Biochemist: The target is isopentenyl-diphosphate Delta-isomerase from Actinomycetes: MTRFSVVPSSYVYLRRGRAVLLQLRQNTGYMDGCWAAGAAGHVERGETAVDAAIREVREELGLSLAPASLTPVAVMQRTAGTDDPIEQRVDWFFVCDEWEGEPEILEPRKCAELAWFDLDALPDRLPAYEREALGALRAGAGATLLAHGF

The starting minibinder is: RTITVTLNVTNLPPQVTVDILQELVDIVFGDEELSDEEIERRISELVDEVEKELPDDASVDATVEFEDN

Every structure and binding outcome here is predicted, not measured.

Would mutating binder Val5 to Arg, Thr17 to Met and Gln22 to Met likely compromise its hold on the target?

Structural biologist: Yes, the predicted hold is far worse. In the starting design, our template, Val5 in the first strand makes a backbone hydrogen bond with target Leu145, while Thr17 and Gln22 in the first helix rest on target Pro72 and Trp92. The variant has no reliable placement, so I can't single out a mutation.

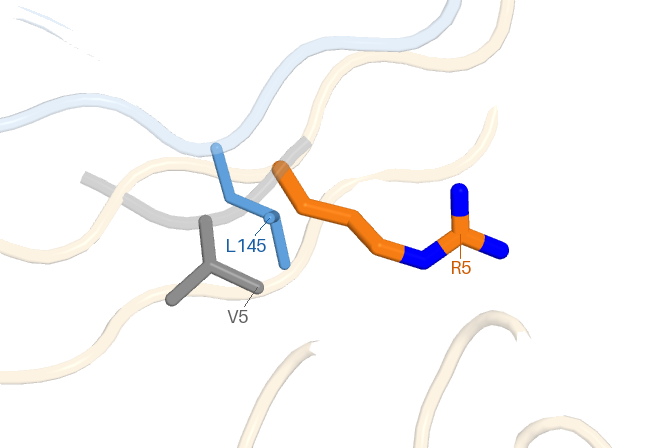
Binder Val5 to Arg is shown by target Leu145, with the old side chain gray, the new orange and the target blue. Only one of the repeated predictions is pictured each time, with dashes for its possible hydrogen bonds; a bond that most other predictions lack is treated as absent in the text.

Biochemist: Would Pro14 to Thr, Leu21 to Trp and Val25 to Ala make the binder better?

Structural biologist: Probably not; it looks far worse, with no convincing complex predicted. Binder Pro14 only grazes the target, but Leu21 sits against target Pro72, Val75, Trp92 and Ala143, and binder Val25 also meets Val75. Tryptophan may crowd this nonpolar patch while alanine underfills it.

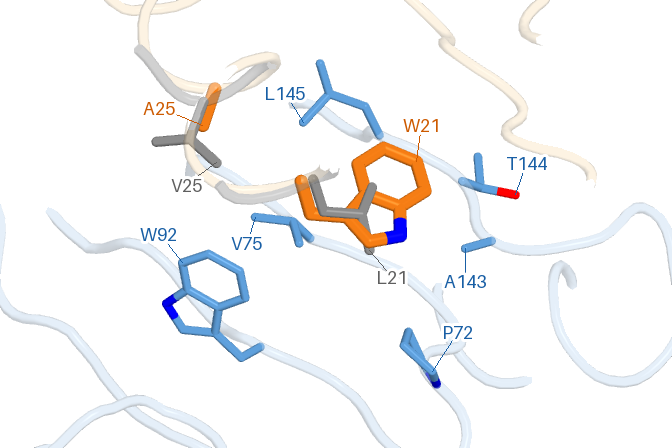
Binder Leu21 to Trp and Val25 to Ala appear with target Pro72, Val75, Trp92 and Ala143.

Biochemist: Do Thr4 to Trp, Asn8 to Met and Phe29 to Thr raise, lower or preserve binding?

Structural biologist: They lower predicted binding sharply, leaving the binder's position uncertain. In the template, Thr4 touches the target lightly and Asn8 has no lasting contact, whereas Phe29 lies against target Met76, Gln77 and Leu145. Losing that broad ring is one plausible cause.

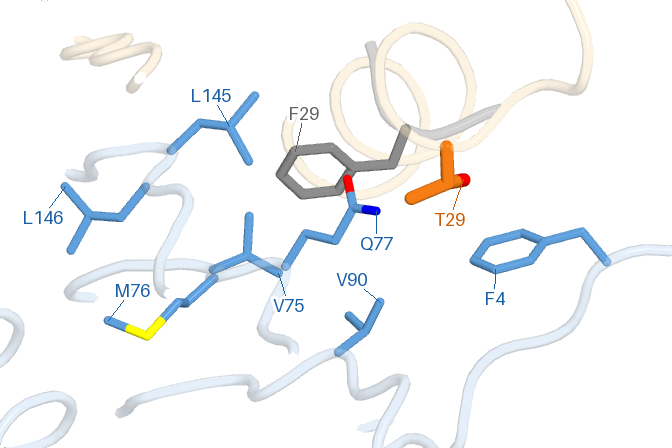
Binder Phe29 to Thr appears with target Met76, Gln77 and Leu145.

Biochemist: Would Pro14 to Met alone compromise the hold?

Structural biologist: Unlikely; the predicted hold stays about the same. Proline, in the binder's first helix, skims target Ala68, Leu70, Thr71 and Pro72. The longer methionine settles against target Val50, Pro67 and Pro72, but that packing brings no evident benefit, so the template keeps proline.

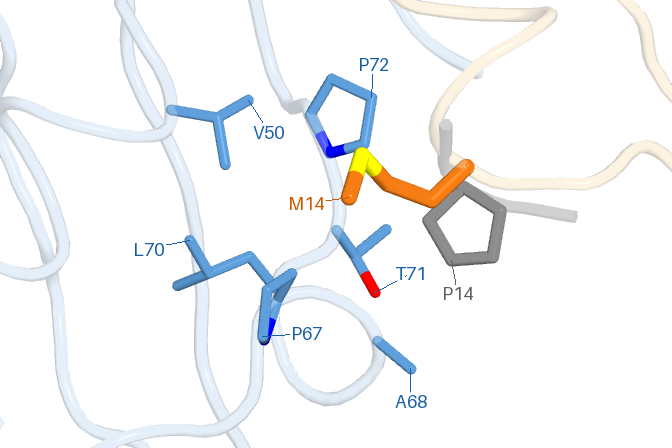
Binder Pro14 to Met is drawn among target Val50, Pro67, Ala68 and Pro72.

Biochemist: Would Pro14 to Glu, Val28 to Thr and Phe29 to Gln improve the binder?

Structural biologist: Probably not; it looks much worse, and no dependable binding arrangement is predicted. Binder Val28 and Phe29 both cover target Leu145, and polar replacements may suit that greasy side chain poorly. The new charge at binder position 14 could also contribute.

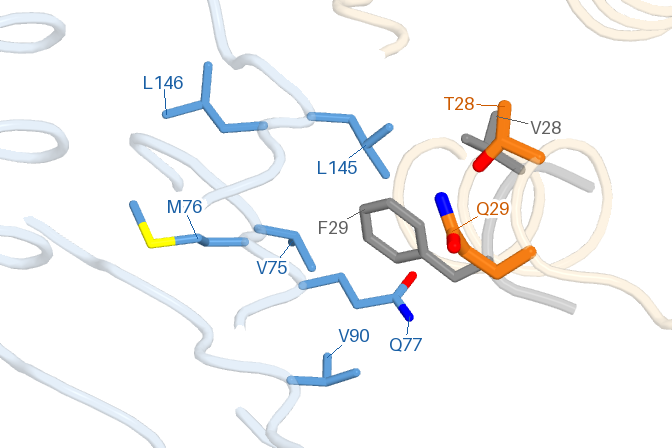
Binder Phe29 to Gln and Val28 to Thr appear with target Met76, Gln77 and Leu145.

Biochemist: Tell me whether Thr4 to Tyr, Leu7 to Arg and Phe29 to Ile raise, lower or preserve binding.

Structural biologist: They lower it greatly in the prediction, which finds no clear docking position. Binder Leu7 normally makes a backbone hydrogen bond with target Ala143. Arginine could keep that bond in principle, but its charge may be unwelcome there, and isoleucine lacks the flat face of binder Phe29. I can't separate these effects from the tyrosine's.

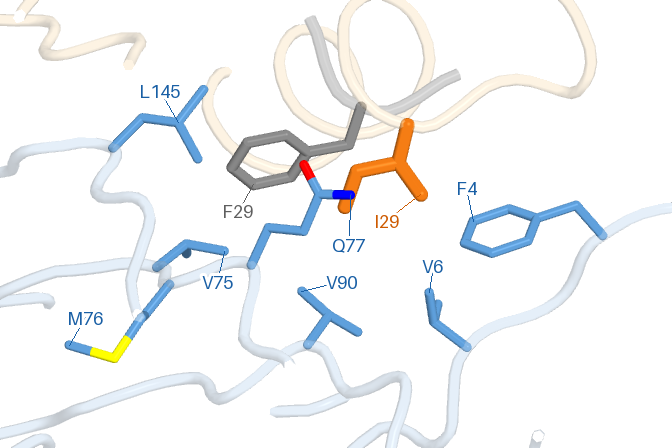
Binder Phe29 to Ile is shown near target Val75, Met76, Gln77 and Leu145.

Biochemist: Would Val25 to Leu likely weaken the hold?

Structural biologist: Unlikely; the hold is predicted to tighten. Valine in this binder helix position reaches only target Val75, while leucine also reaches Trp92 and Leu145. One extra carbon seems to fill the nonpolar space over the target's strands better. Nearby, binder Val18 trades target Val50 for Trp92, binder Phe29 gains target Ala147, and binder Leu21 loses target Pro72. This variant becomes the template.

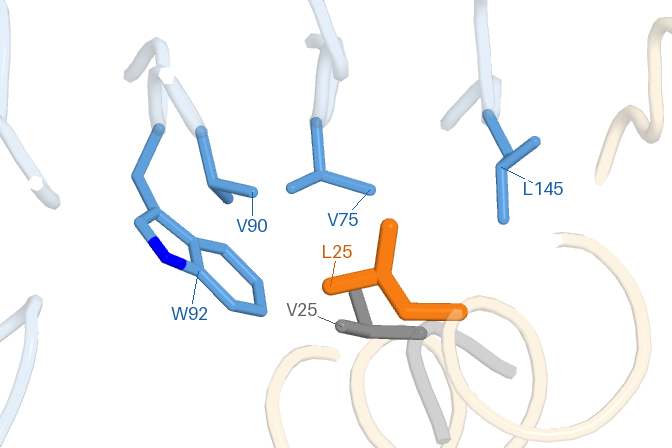
Binder Val25 to Leu is drawn with target Val75, Val90, Trp92 and Leu145.

Biochemist: Would Val18 to Ala, Leu21 to Ile and Leu25 to Glu make that template better?

Structural biologist: Probably not; it looks far worse, without a credible modelled complex. These three binder residues form a hydrophobic stripe over target Val75, Trp92, Phe94 and Leu145. Shrinking one, reshaping another and putting a charge on the third probably disrupts that surface.

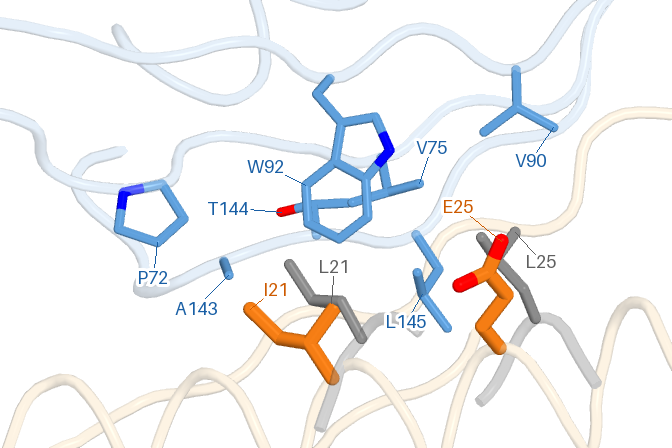
Binder Leu21 to Ile and Leu25 to Glu appear with target Val75, Trp92 and Leu145.

Biochemist: Do Val5 to Ala, Thr6 to Ile and Leu25 to Val raise, lower or preserve binding?

Structural biologist: They lower predicted binding. Binder Ala5 keeps the backbone bond to target Leu145, and binder Ile6 still lies on target Ala141 and Gly142, but binder Val25 loses target Trp92. That fits leucine's earlier advantage, though the strand mutations may matter too. New hydrogen bonds, from binder Asn8 to the backbone of target Ala141 and from binder Gln15 to target Thr48, don't make up the difference.

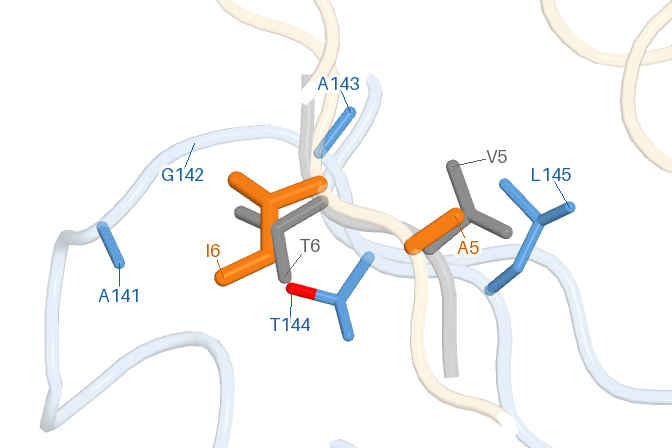
Binder Thr6 to Ile and Val5 to Ala are shown along target Ala141 through Leu145.

Biochemist: Would Val5 to Glu, Val28 to Ala and Asp31 to Asn compromise the hold?

Structural biologist: Yes, severely, according to the prediction, which can't place the binder with confidence. Binder Val5 and Val28 both meet target Leu145, through backbone bonding and packing respectively, so adding charge and trimming nonpolar cover there may be costly. Binder Asp31, in a loop, only brushes target Met1.

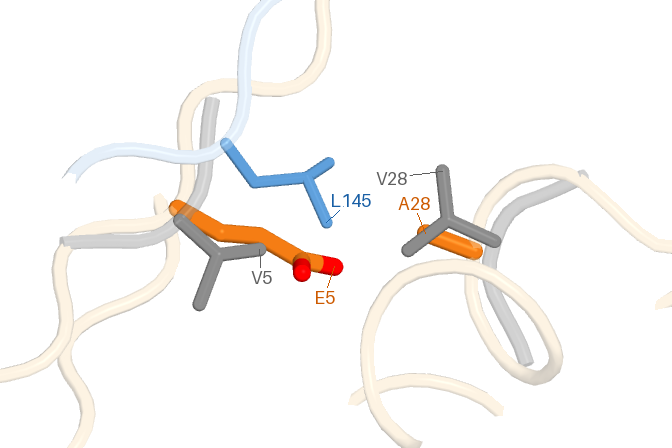
Binder Val5 to Glu and Val28 to Ala are drawn beside target Leu145.

Biochemist: Would Leu7 to Met, Leu25 to Phe and Asp31 to Phe give a better binder?

Structural biologist: Probably not; it looks much worse, and its modelled position is unreliable. Binder Leu25 already fits against target Val75, Trp92 and Leu145, where a rigid ring may be too bulky. The mutations at binder Leu7, which pairs with target Ala143, and in the loop leave that explanation uncertain.

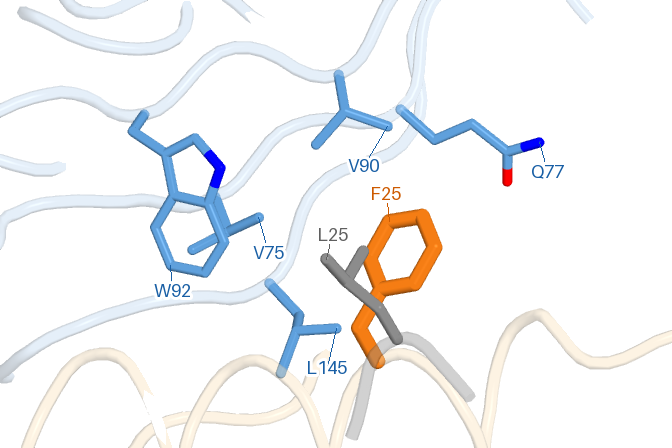
Binder Leu25 to Phe appears among target Val75, Gln77, Val90, Trp92 and Leu145.

Biochemist: Does Thr6 to Phe raise, lower or preserve binding?

Structural biologist: It roughly preserves predicted binding. The binder's threonine leans on target loop residues Ala141 and Gly142, while phenylalanine lies on target Thr144 instead. It looks like an even exchange, and the template retains threonine.

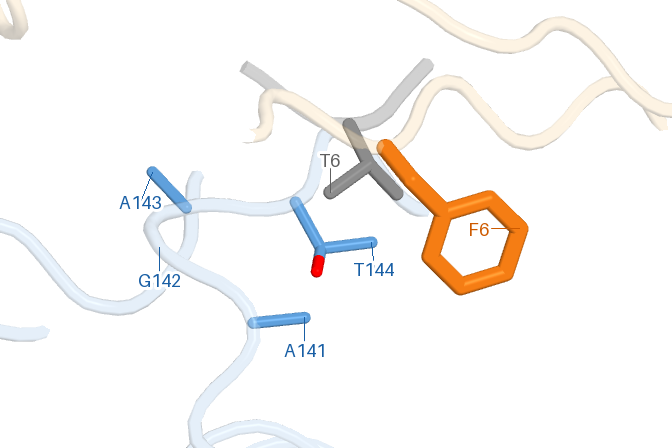
Binder Thr6 to Phe is shown beside target Ala141 through Thr144.

Biochemist: Would Ile3 to Pro, Leu24 to Ala and Glu65 to Arg loosen the hold?

Structural biologist: Unlikely; the modelled hold tightens. Binder positions 3 and 24 only graze target Leu145 before and after, and position 65, in the second strand, makes no persistent contact. Elsewhere, binder Thr2 gains packing on target Ala147, binder Thr6 gains a hydrogen bond to target Thr144, and binder Phe29 exchanges target Leu145 for Phe150. The benefit may therefore be indirect, with no single mutation clearly responsible. All three enter the template.

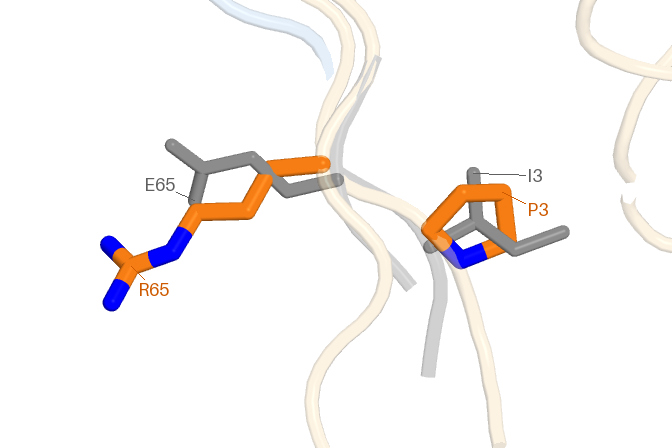
Binder Ile3 to Pro and Glu65 to Arg are shown with no target residue close enough to draw.

Biochemist: Would Gln15 to Glu, Val18 to Ile and Leu21 to Ile make the binder better?

Structural biologist: Probably not; it looks far worse, with no trustworthy fit predicted. Binder Val18 rests on target Trp92 and Phe94, and binder Leu21 on target Val75 and Trp92. Both replacements stay hydrophobic, so shape may matter here. However, binder position 15, which skims target Thr48 and Val50, also gains a charge.

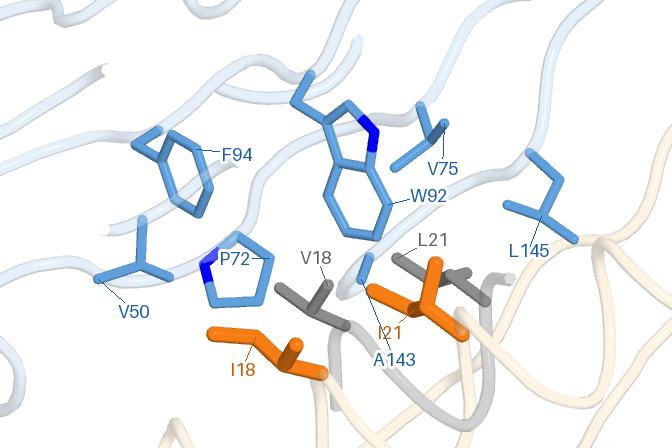
Binder Leu21 to Ile and Val18 to Ile appear with target Val75, Trp92 and Phe94.

Biochemist: Tell me whether Val5 to Gly, Leu21 to Pro and Phe29 to Ile raise, lower or preserve binding.

Structural biologist: They lower predicted binding steeply, and no well-defined complex emerges. Glycine may loosen the binder strand that pairs with target Leu145, and proline may distort the helix facing target Val75 and Trp92. Isoleucine also removes the ring that now meets target Gln77, Ala147 and Phe150.

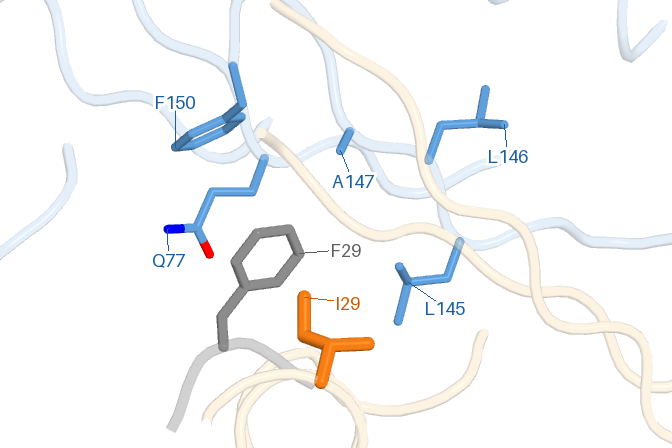
Binder Phe29 to Ile is overlaid on the template's pose near target Gln77, Ala147 and Phe150.

Biochemist: Would Arg1 to Ser, Asp26 to Asn and Glu40 to Lys compromise the hold?

Structural biologist: Unlikely; the hold is expected to tighten. These positions lie at the binder's N terminus, in its first helix and in its second helix. None touches the target consistently before or after, so the contacts don't explain the gain. The template takes all three.

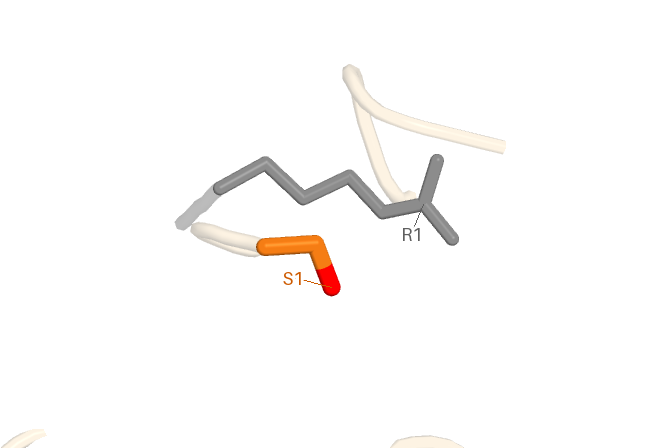
Binder Arg1 to Ser is shown with no target residue near enough to include.

Biochemist: Would Asp31 to Glu, Asp61 to Ser and Glu67 to Thr improve the binder?

Structural biologist: Probably not; the prediction looks essentially unchanged. In this template, Asp31 forms a salt bridge with target Arg3, which glutamate doesn't maintain. Binder Thr2 also loses target Ala147, while binder positions 61 and 67 have no steady contact either way. The lost contacts seem dispensable, and the template stays as it is.

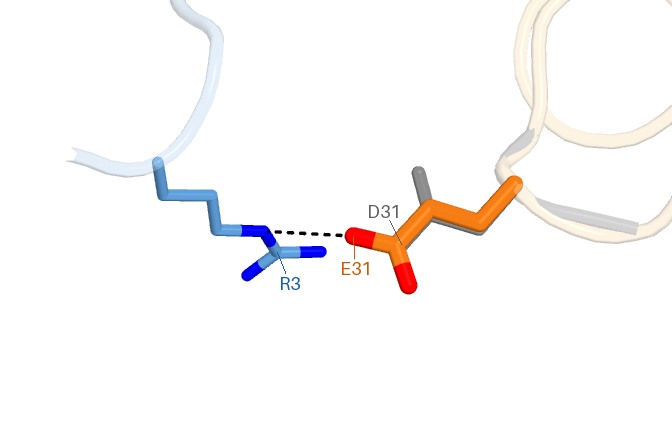
Binder Asp31 to Glu is drawn with target Arg3.

Biochemist: Which design comes out best overall?

Structural biologist: The one carrying Arg1 to Ser, Ile3 to Pro, Leu24 to Ala, Val25 to Leu, Asp26 to Asn, Glu40 to Lys and Glu65 to Arg. It is predicted to be far better than the start, with a confidently modelled interface.

Its sequence is: STPTVTLNVTNLPPQVTVDILQEALNIVFGDEELSDEEIKRRISELVDEVEKELPDDASVDATVRFEDN

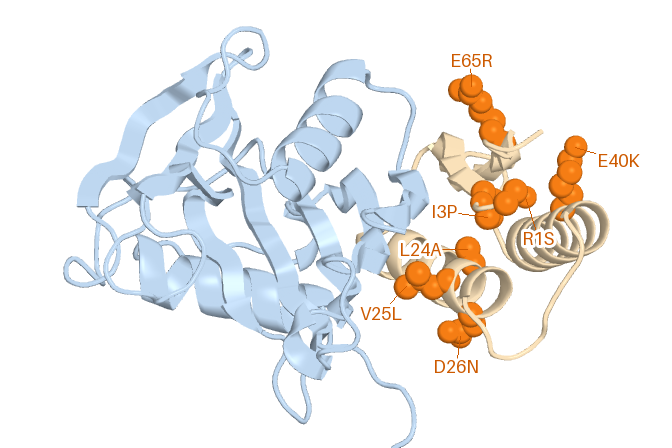
The whole final complex shows the target in pale blue, the binder in pale orange and the side chains that differ from the start as orange spheres.

Biochemist: What does this target want from a binder?

Structural biologist: The predictions favor a paired strand beside a closely fitting hydrophobic helix face. Binder Val5 and Leu7 make backbone hydrogen bonds with target Leu145 and Ala143, and binder Thr6 hydrogen-bonds to target Thr144. On the helix, binder Val18 covers target Trp92 and Phe94, and binder Leu21 covers target Val75, Trp92 and Ala143. The aromatic ring of binder Phe29 meets target Gln77, Ala147 and Phe150. The clearest preference is leucine over valine at binder position 25, where it ends up against target Val75, Val90, Trp92 and Leu145.

Binder positions 6 and 14 each tolerate a larger nonpolar residue without evident gain. The predictions argue against charge at binder positions 5, 7 and 25, against resizing or reshaping Val18, Leu21 and Leu25, and against giving up nonpolar Val28 or the ring of Phe29. Those warnings come mostly from combined mutations, so they apply more firmly to the binding face as a whole than to any one residue.